The target, a phage tail protein from Nitrosomonadales: MLTDLVLARITSQVSGLGSTGIAANLAAIKRGTTKFPAVFVVPKNRRGTGNRYMTGVVAQKREVRIQIVMAVRNISGVTGSKAITDIEQLYDLIDGALFGYCPSADHDPMMLESGQMIELRDGECWWVDEYVTAFDRRV

The starting design, a 93-residue minibinder: MSERKKLRLKLLEAALKRLENEKDTEIIKFIVSVAFNVIRYILRAKKKGEPIDFEALRKEAEEKYVGKLSEEQAKRFKKILADMLEAFKEVLS

The two are predicted to dock like this:
């Protein structure tokens, strides 16, 4: 599965991670997070754009989107600034692992689509980046 | 080597300075979200030698977040956003 390939890439390229895994939602991630920094892979969606040829061949490009949920905890510093700095460093390491990486021979290089902070509280910072890849399907 | 990291840190420090007195957690969350995405964009645009359209960045950020804020919050968000983007321009000049 794509999520397994992406998680394996992350854990092979980024050292010092605490809790990691594949999860369906934020509640499951929070239950599974026992060590920081934490990184979880969450499937998001698939989208097809397709062509039909006069020969009856169907070809479709399938975009696949996943979320990389990241969490750090750092209670030092005023107003959570250390956790913000720590999460920036983490997402930069994730970018280095994933941006331009092909999860398989059939997948396009992964690209970052967007990111956003989910939560900043009590020295914890939760951030999500959404990545997209694609592959061709033909019958 | 460390030149890209130095630029990233300068941009991040500029953003955090604009938040140093802000206590509204929604404003902080949205400004940090904008800052991280804009910094990524700046670093990629600079690597490619492409110009940076700060007015477009400001408009896009306002479109994304202003509707999620009260009128009072939105006013503060817009002020901090503008000041942050000006600080980024100064770092890049």
């Amino acid at each position: 599965m794509l999520t397994d390939l992406v998680l394996a890439r992350i854990t092979s390229q980024v050292s010092g991670l605490g809790s990691t895994g594949i999860a369906a939602n934020l509640a499951a991630i929070k239950r599974g997070t026992t060590k920081f920094p934490a990184v979880f892979v969450v499937p998001k969606n698939r989208r097809g754009t397709g062509n039909r040829y006069m020969t009856g061949v169907v070809a479709q490009k399938r975009e696949v989107r996943i979320q990389i949920v990241m969490a750090v905890r750092n209670i030092s510093g005023v107003t959570g600034s250390k956790a913000i700095t720590d999460i920036e460093q983490l997402y930069d390491l994730i970018d280095g692992a994933l941006f331009g990486y092909c999860p398989s021979a059939d997948h396009d290089p992964m690209m970052l689509e967007s990111g956003q902070m989910i939560e900043l509280r009590d020295g914890e910072c939760w951030w999500v980046d959404e990545y997209v890849t694609a592959f061709d399907r033909r019958v | 080597m460390s030149e890209r990291k130095k630029l990233r840190l300068k941009l991040l420090e500029a953003a955090l300075k604009r938040l140093e007195n802000e206590k509204d957690t929604e404003i902080i969350k949205f400004i940090v979200s904008v800052a991280f995405n804009v910094i990524r964009y700046i670093l990629r645009a600079k690597k490619k030698g492409e110009p940076i359209d700060f007015e477009a960045l400001r408009k896009e950020a306002e479109e994304k977040y202003v509707g999620k804020l009260s009128e009072e919050q939105a006013k503060r968000f817009k002020k901090i956003l503008a000041d942050m983007l000006e600080a980024f321009k100064e770092v890049l000049s």

The site combined a helical stretch of the target, including I84, E88, Y91, D92 and D95, with strand residues L112, G115 to L120, W127 and D129. The binder laid its second helix across both regions, while its first helix touched the helical side. All structures and binding effects here are model predictions, not experimental findings. Each step changed one binder residue in the running best.

With R40P, the binder was predicted to bind far less tightly. Its R40, in helix 2, had rested against target Y91 and L112 and formed a salt bridge with D129. The variant had no reliable placement. Proline cannot supply that charge and tends to disrupt helices, so either effect could have contributed.

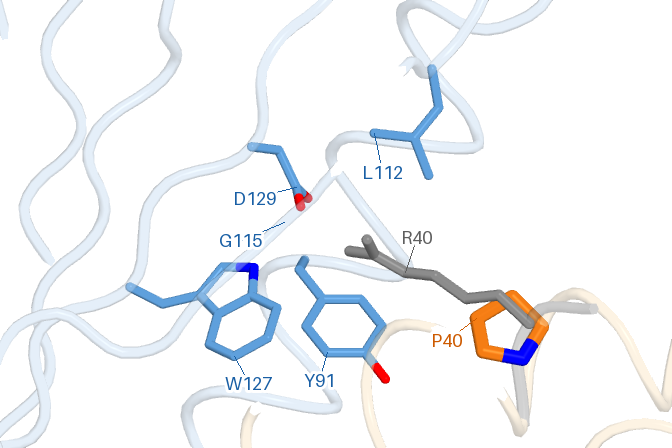
R40P, laid onto the earlier pose near target Y91, L112 and D129, with the old side chain gray, the new one orange and target residues blue. In every panel, a dashed line is a polar contact in that particular model; the text follows the consensus of the predictions, so the two can differ.

If tested, K29F was expected to fall far behind the running best. Binder K29, early in helix 2, had lain against target M117. The variant could not be positioned with confidence, perhaps because a rigid ring fitted poorly where a flexible chain had been.

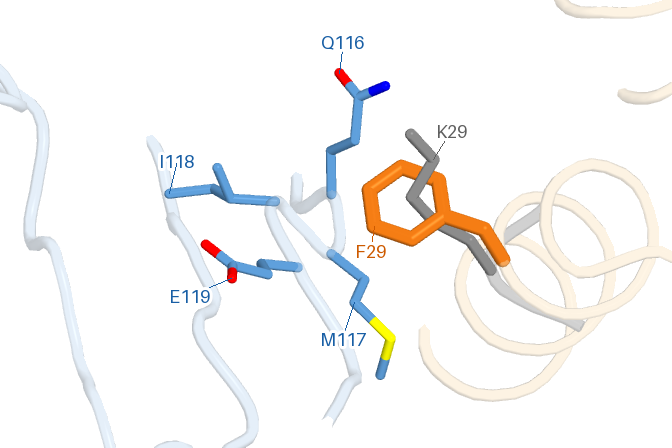
K29F beside target Q116, M117, I118 and E119.

For I28L, computed binding deteriorated sharply. Binder I28, also in helix 2, had only grazed target L120, yet its isomer left the complex without a dependable pose. So small a contact did not explain so large a loss.

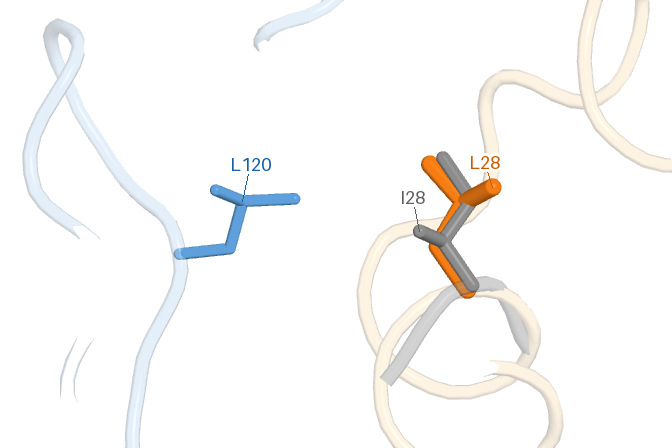
I28L, overlaid on the earlier pose beside target L120.

Under R40Y, predicted binding was much worse. No trustworthy arrangement emerged. Tyrosine offered a surface for packing but could not replace arginine's salt bridge to target D129, a plausible cause of the decline.

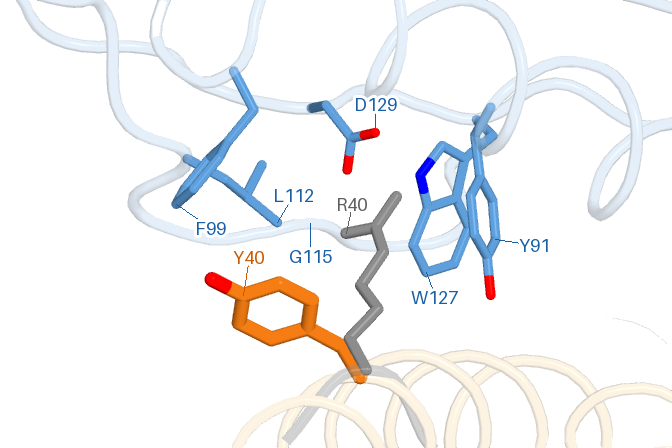
R40Y, overlaid on the earlier pose among target Y91, L112, W127 and D129.

With K29M, the modelled binder held the target far more tightly, and this became the running best. Methionine kept lysine's contact with target M117 and extended along I118, E119 and L120, although binder S33 stopped packing on target Q116. Unlike lysine, methionine is uncharged, and unlike phenylalanine, it is slender and flexible. That combination probably suited this largely hydrophobic strand.

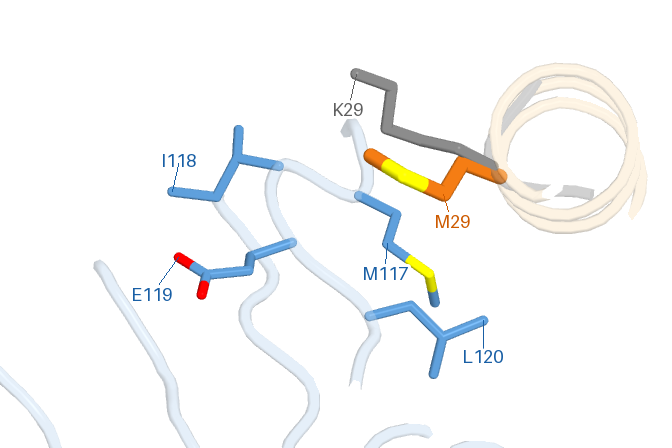
K29M alongside target M117, I118, E119 and L120.

R44Y was expected to test about level with the running best and was not kept. Binder R44, farther along helix 2, had paired with target D95 and touched F99, whereas tyrosine made no lasting contact. This salt bridge therefore seemed dispensable.

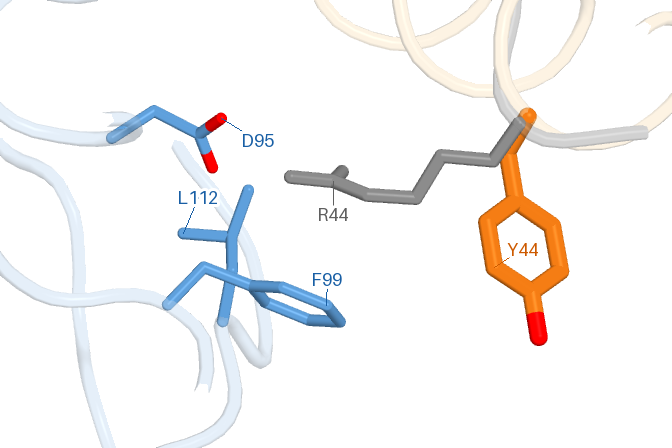
R44Y near target D95, F99 and L112.

For R40L, predicted binding fell steeply. Leucine is hydrophobic and comfortable in a helix, but the variant found no convincing pose. The result again suggested a need for arginine's reach and charge beside target Y91, L112 and D129.

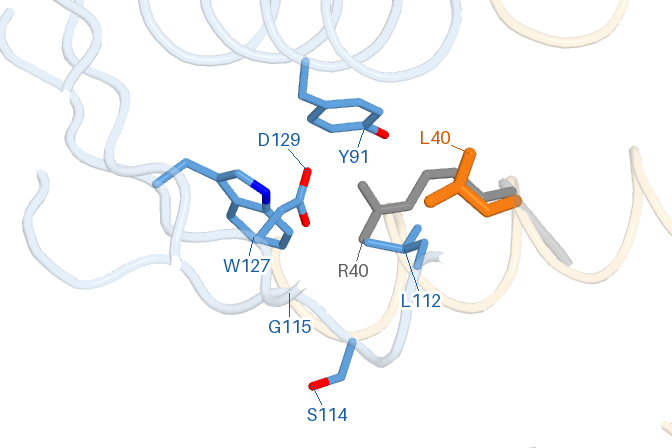
R40L, overlaid on the earlier pose near target Y91, L112 and D129.

Under I39K, computed binding was better, and the change was carried forward. Binder I39, in helix 2, had made no sustained contact with the target. Lysine lay against target E88, formed a salt bridge with it and hydrogen-bonded to Y91. A longer chain with a positive tip apparently recruited polar partners that isoleucine could not use.

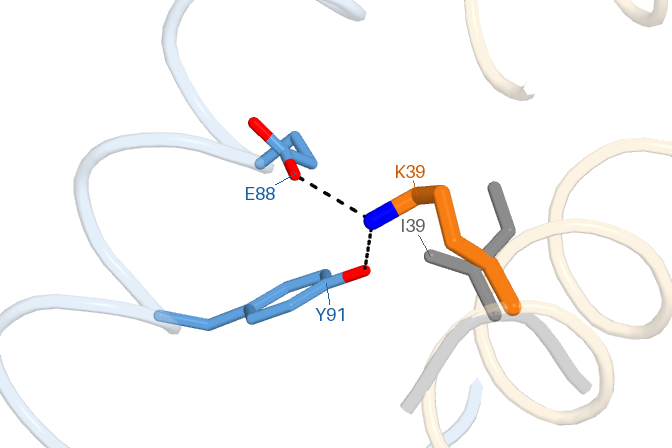
I39K with target E88 and Y91.

With F36N, the binder was predicted to bind much more weakly. Its F36, in the middle of helix 2, had nestled among target I84, E88, Y91 and W127. Asparagine retained Y91 and W127 and added a hydrogen bond to Y91, but lost I84 and E88. Binder I28 and M29 also released target L120. The new hydrogen bond seemed poor compensation for a broad nonpolar surface.

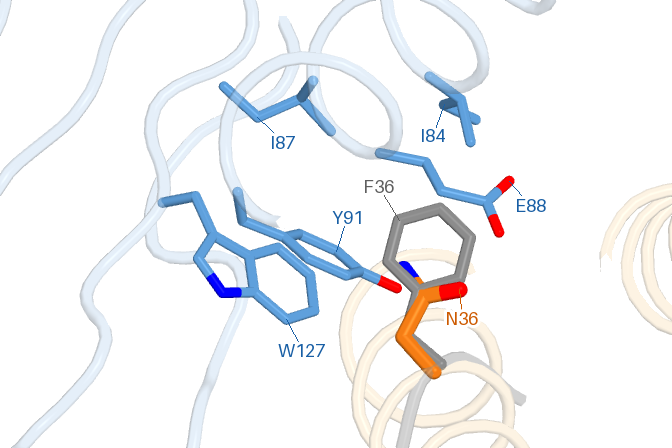
F36N among target I84, E88, Y91 and W127.

In a test, R40Q was expected to trail the running best by a wide margin. Glutamine still touched target L112 but lost Y91 and the D129 salt bridge. Binder F36 exchanged target I84 and E88 for L112 and G115, and binder V32 picked up target W127. A neutral polar group apparently could not hold the helix in its former position.

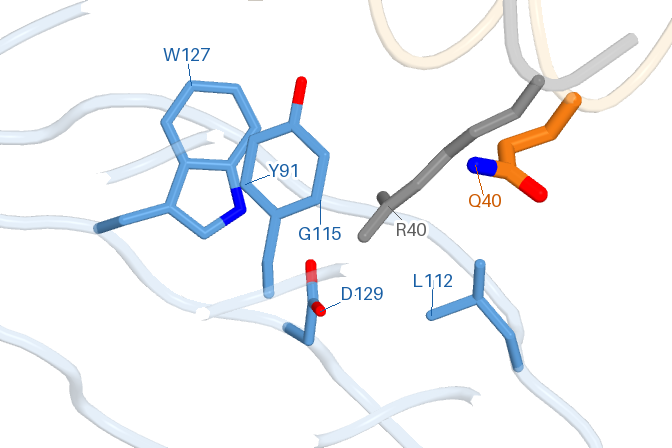
R40Q near target Y91, L112, W127 and D129.

For A15I, predicted binding improved, giving a new running best. Neither alanine nor isoleucine at this helix 1 position touched the target steadily, and binder L16 lost its contact with target I84. The contacts did not account for the gain; better packing within the binder was one possibility.

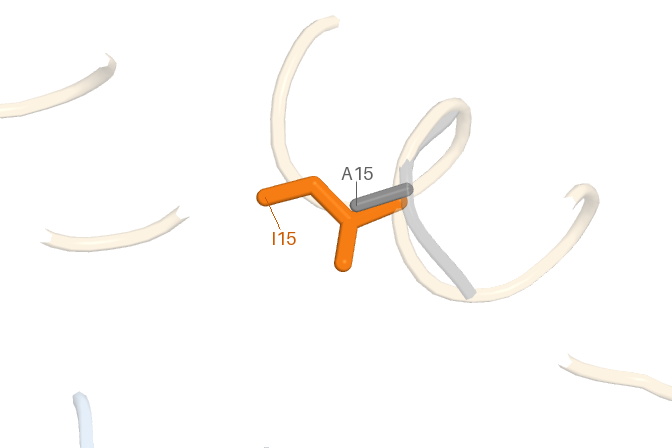
A15I, with no target residue close enough to be drawn.

Under S33T, modelled binding was stronger, and this change was also retained. In the running best, binder S33 in helix 2 lay against target Q116 and hydrogen-bonded to the M117 backbone. Threonine did the same. Elsewhere, binder R4 gained a salt bridge to target D92, binder R8 settled against D92, and binder K39 regained its hydrogen bond to target Y91. The added methyl group may have steadied the fit while preserving the hydroxyl.

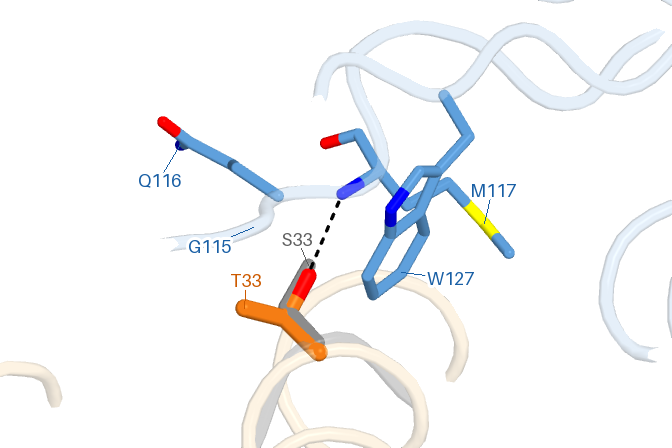
S33T beside target G115, Q116, M117 and W127.

With F36L, the binder was predicted to bind less tightly. Leucine kept target Y91 and W127 but, like asparagine, missed I84 and E88. Binder L16 gained target S81, while binder R4 and R8 lost salt bridges to target D92 and E88, respectively. Hydrophobicity alone seemed insufficient without the ring's breadth.

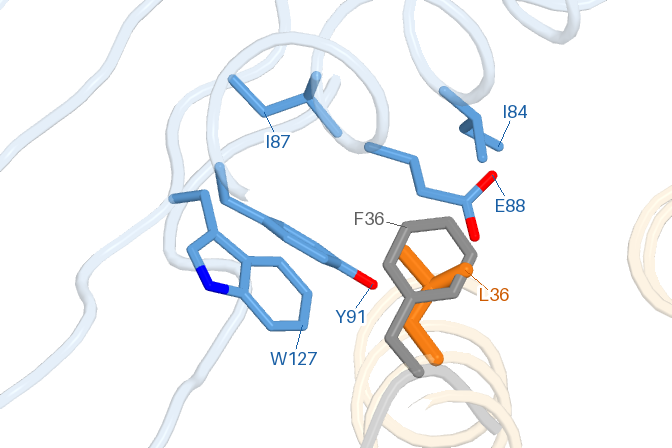
F36L among target I84, E88, Y91 and W127.

R40L, repeated on the current running best, was expected to come out behind it. This time leucine could be placed, touching target L112 but neither Y91 nor D129. Binder F36 shifted from target I84 and E88 toward L112 and S114, and binder R4 lost its salt bridge to target D92. The resemblance to R40Q suggested that arginine also helped seat the neighbouring ring.

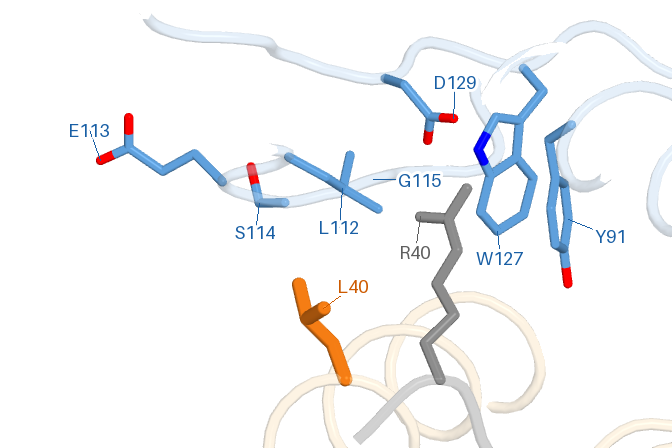
R40L near target Y91, L112, S114 and D129.

For T33G, computed binding deteriorated greatly. Glycine gave up the packing on target Q116 and the hydrogen bond to the M117 backbone, and merely brushed W127. Binder helix 1 also lost contacts with target E88 and D92. The hydroxyl shared by serine and threonine probably mattered, though glycine may also have loosened the helix.

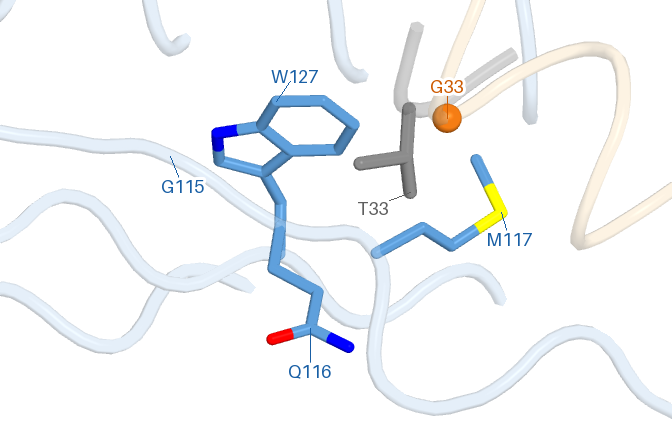
T33G beside target Q116, M117 and W127.

Under V32T, predicted binding was essentially unaffected, and valine stayed. Binder V32, in helix 2, had touched target I84 and M117, while threonine kept only M117. Their similar shapes may explain why the added polarity was tolerated.

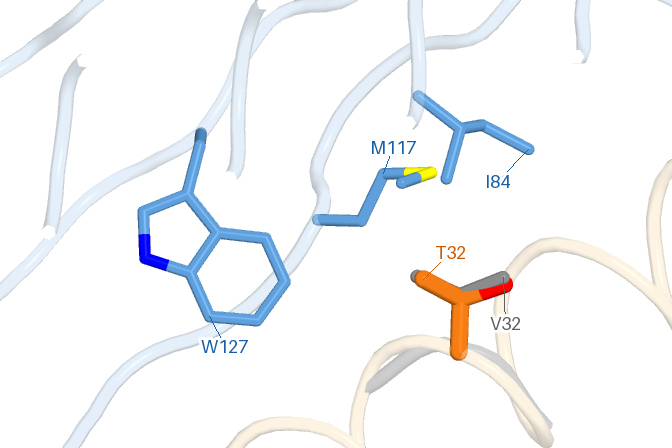
V32T near target I84, M117 and W127.

The best design overall carried A15I+K29M+S33T+I39K. It was predicted to bind far better than the start, with a confidently modelled interface.

Its sequence: MSERKKLRLKLLEAILKRLENEKDTEIIMFIVTVAFNVKRYILRAKKKGEPIDFEALRKEAEEKYVGKLSEEQAKRFKKILADMLEAFKEVLS

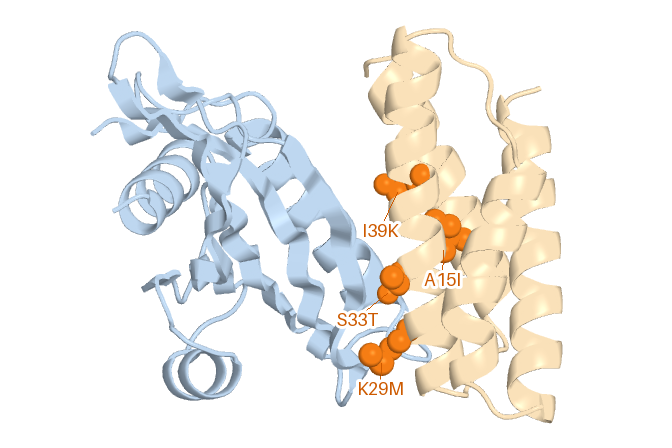
The whole final complex, with the target pale blue, the binder pale orange and side chains that differ from the start as orange spheres.

The predictions favored an interface carried by binder helix 2. They called for a flexible, nonpolar methionine at 29 along target M117 to L120, and a small hydroxyl side chain at 33, preferably threonine, against the M117 backbone. Phenylalanine at 36 spanned target I84, E88, Y91 and W127. Positive charges suited the acidic surface, with lysine at 39 meeting target E88 and arginine at 40 meeting D129. In helix 1, binder R4 and R8 added salt bridges, though neither was varied, and isoleucine at 15 was preferred without touching the target. Binder positions 32 and 44 each tolerated the one substitution tried. The changes to avoid, by these predictions, were leucine at 28, phenylalanine at 29, glycine at 33, smaller side chains at 36 and neutral replacements for arginine at 40.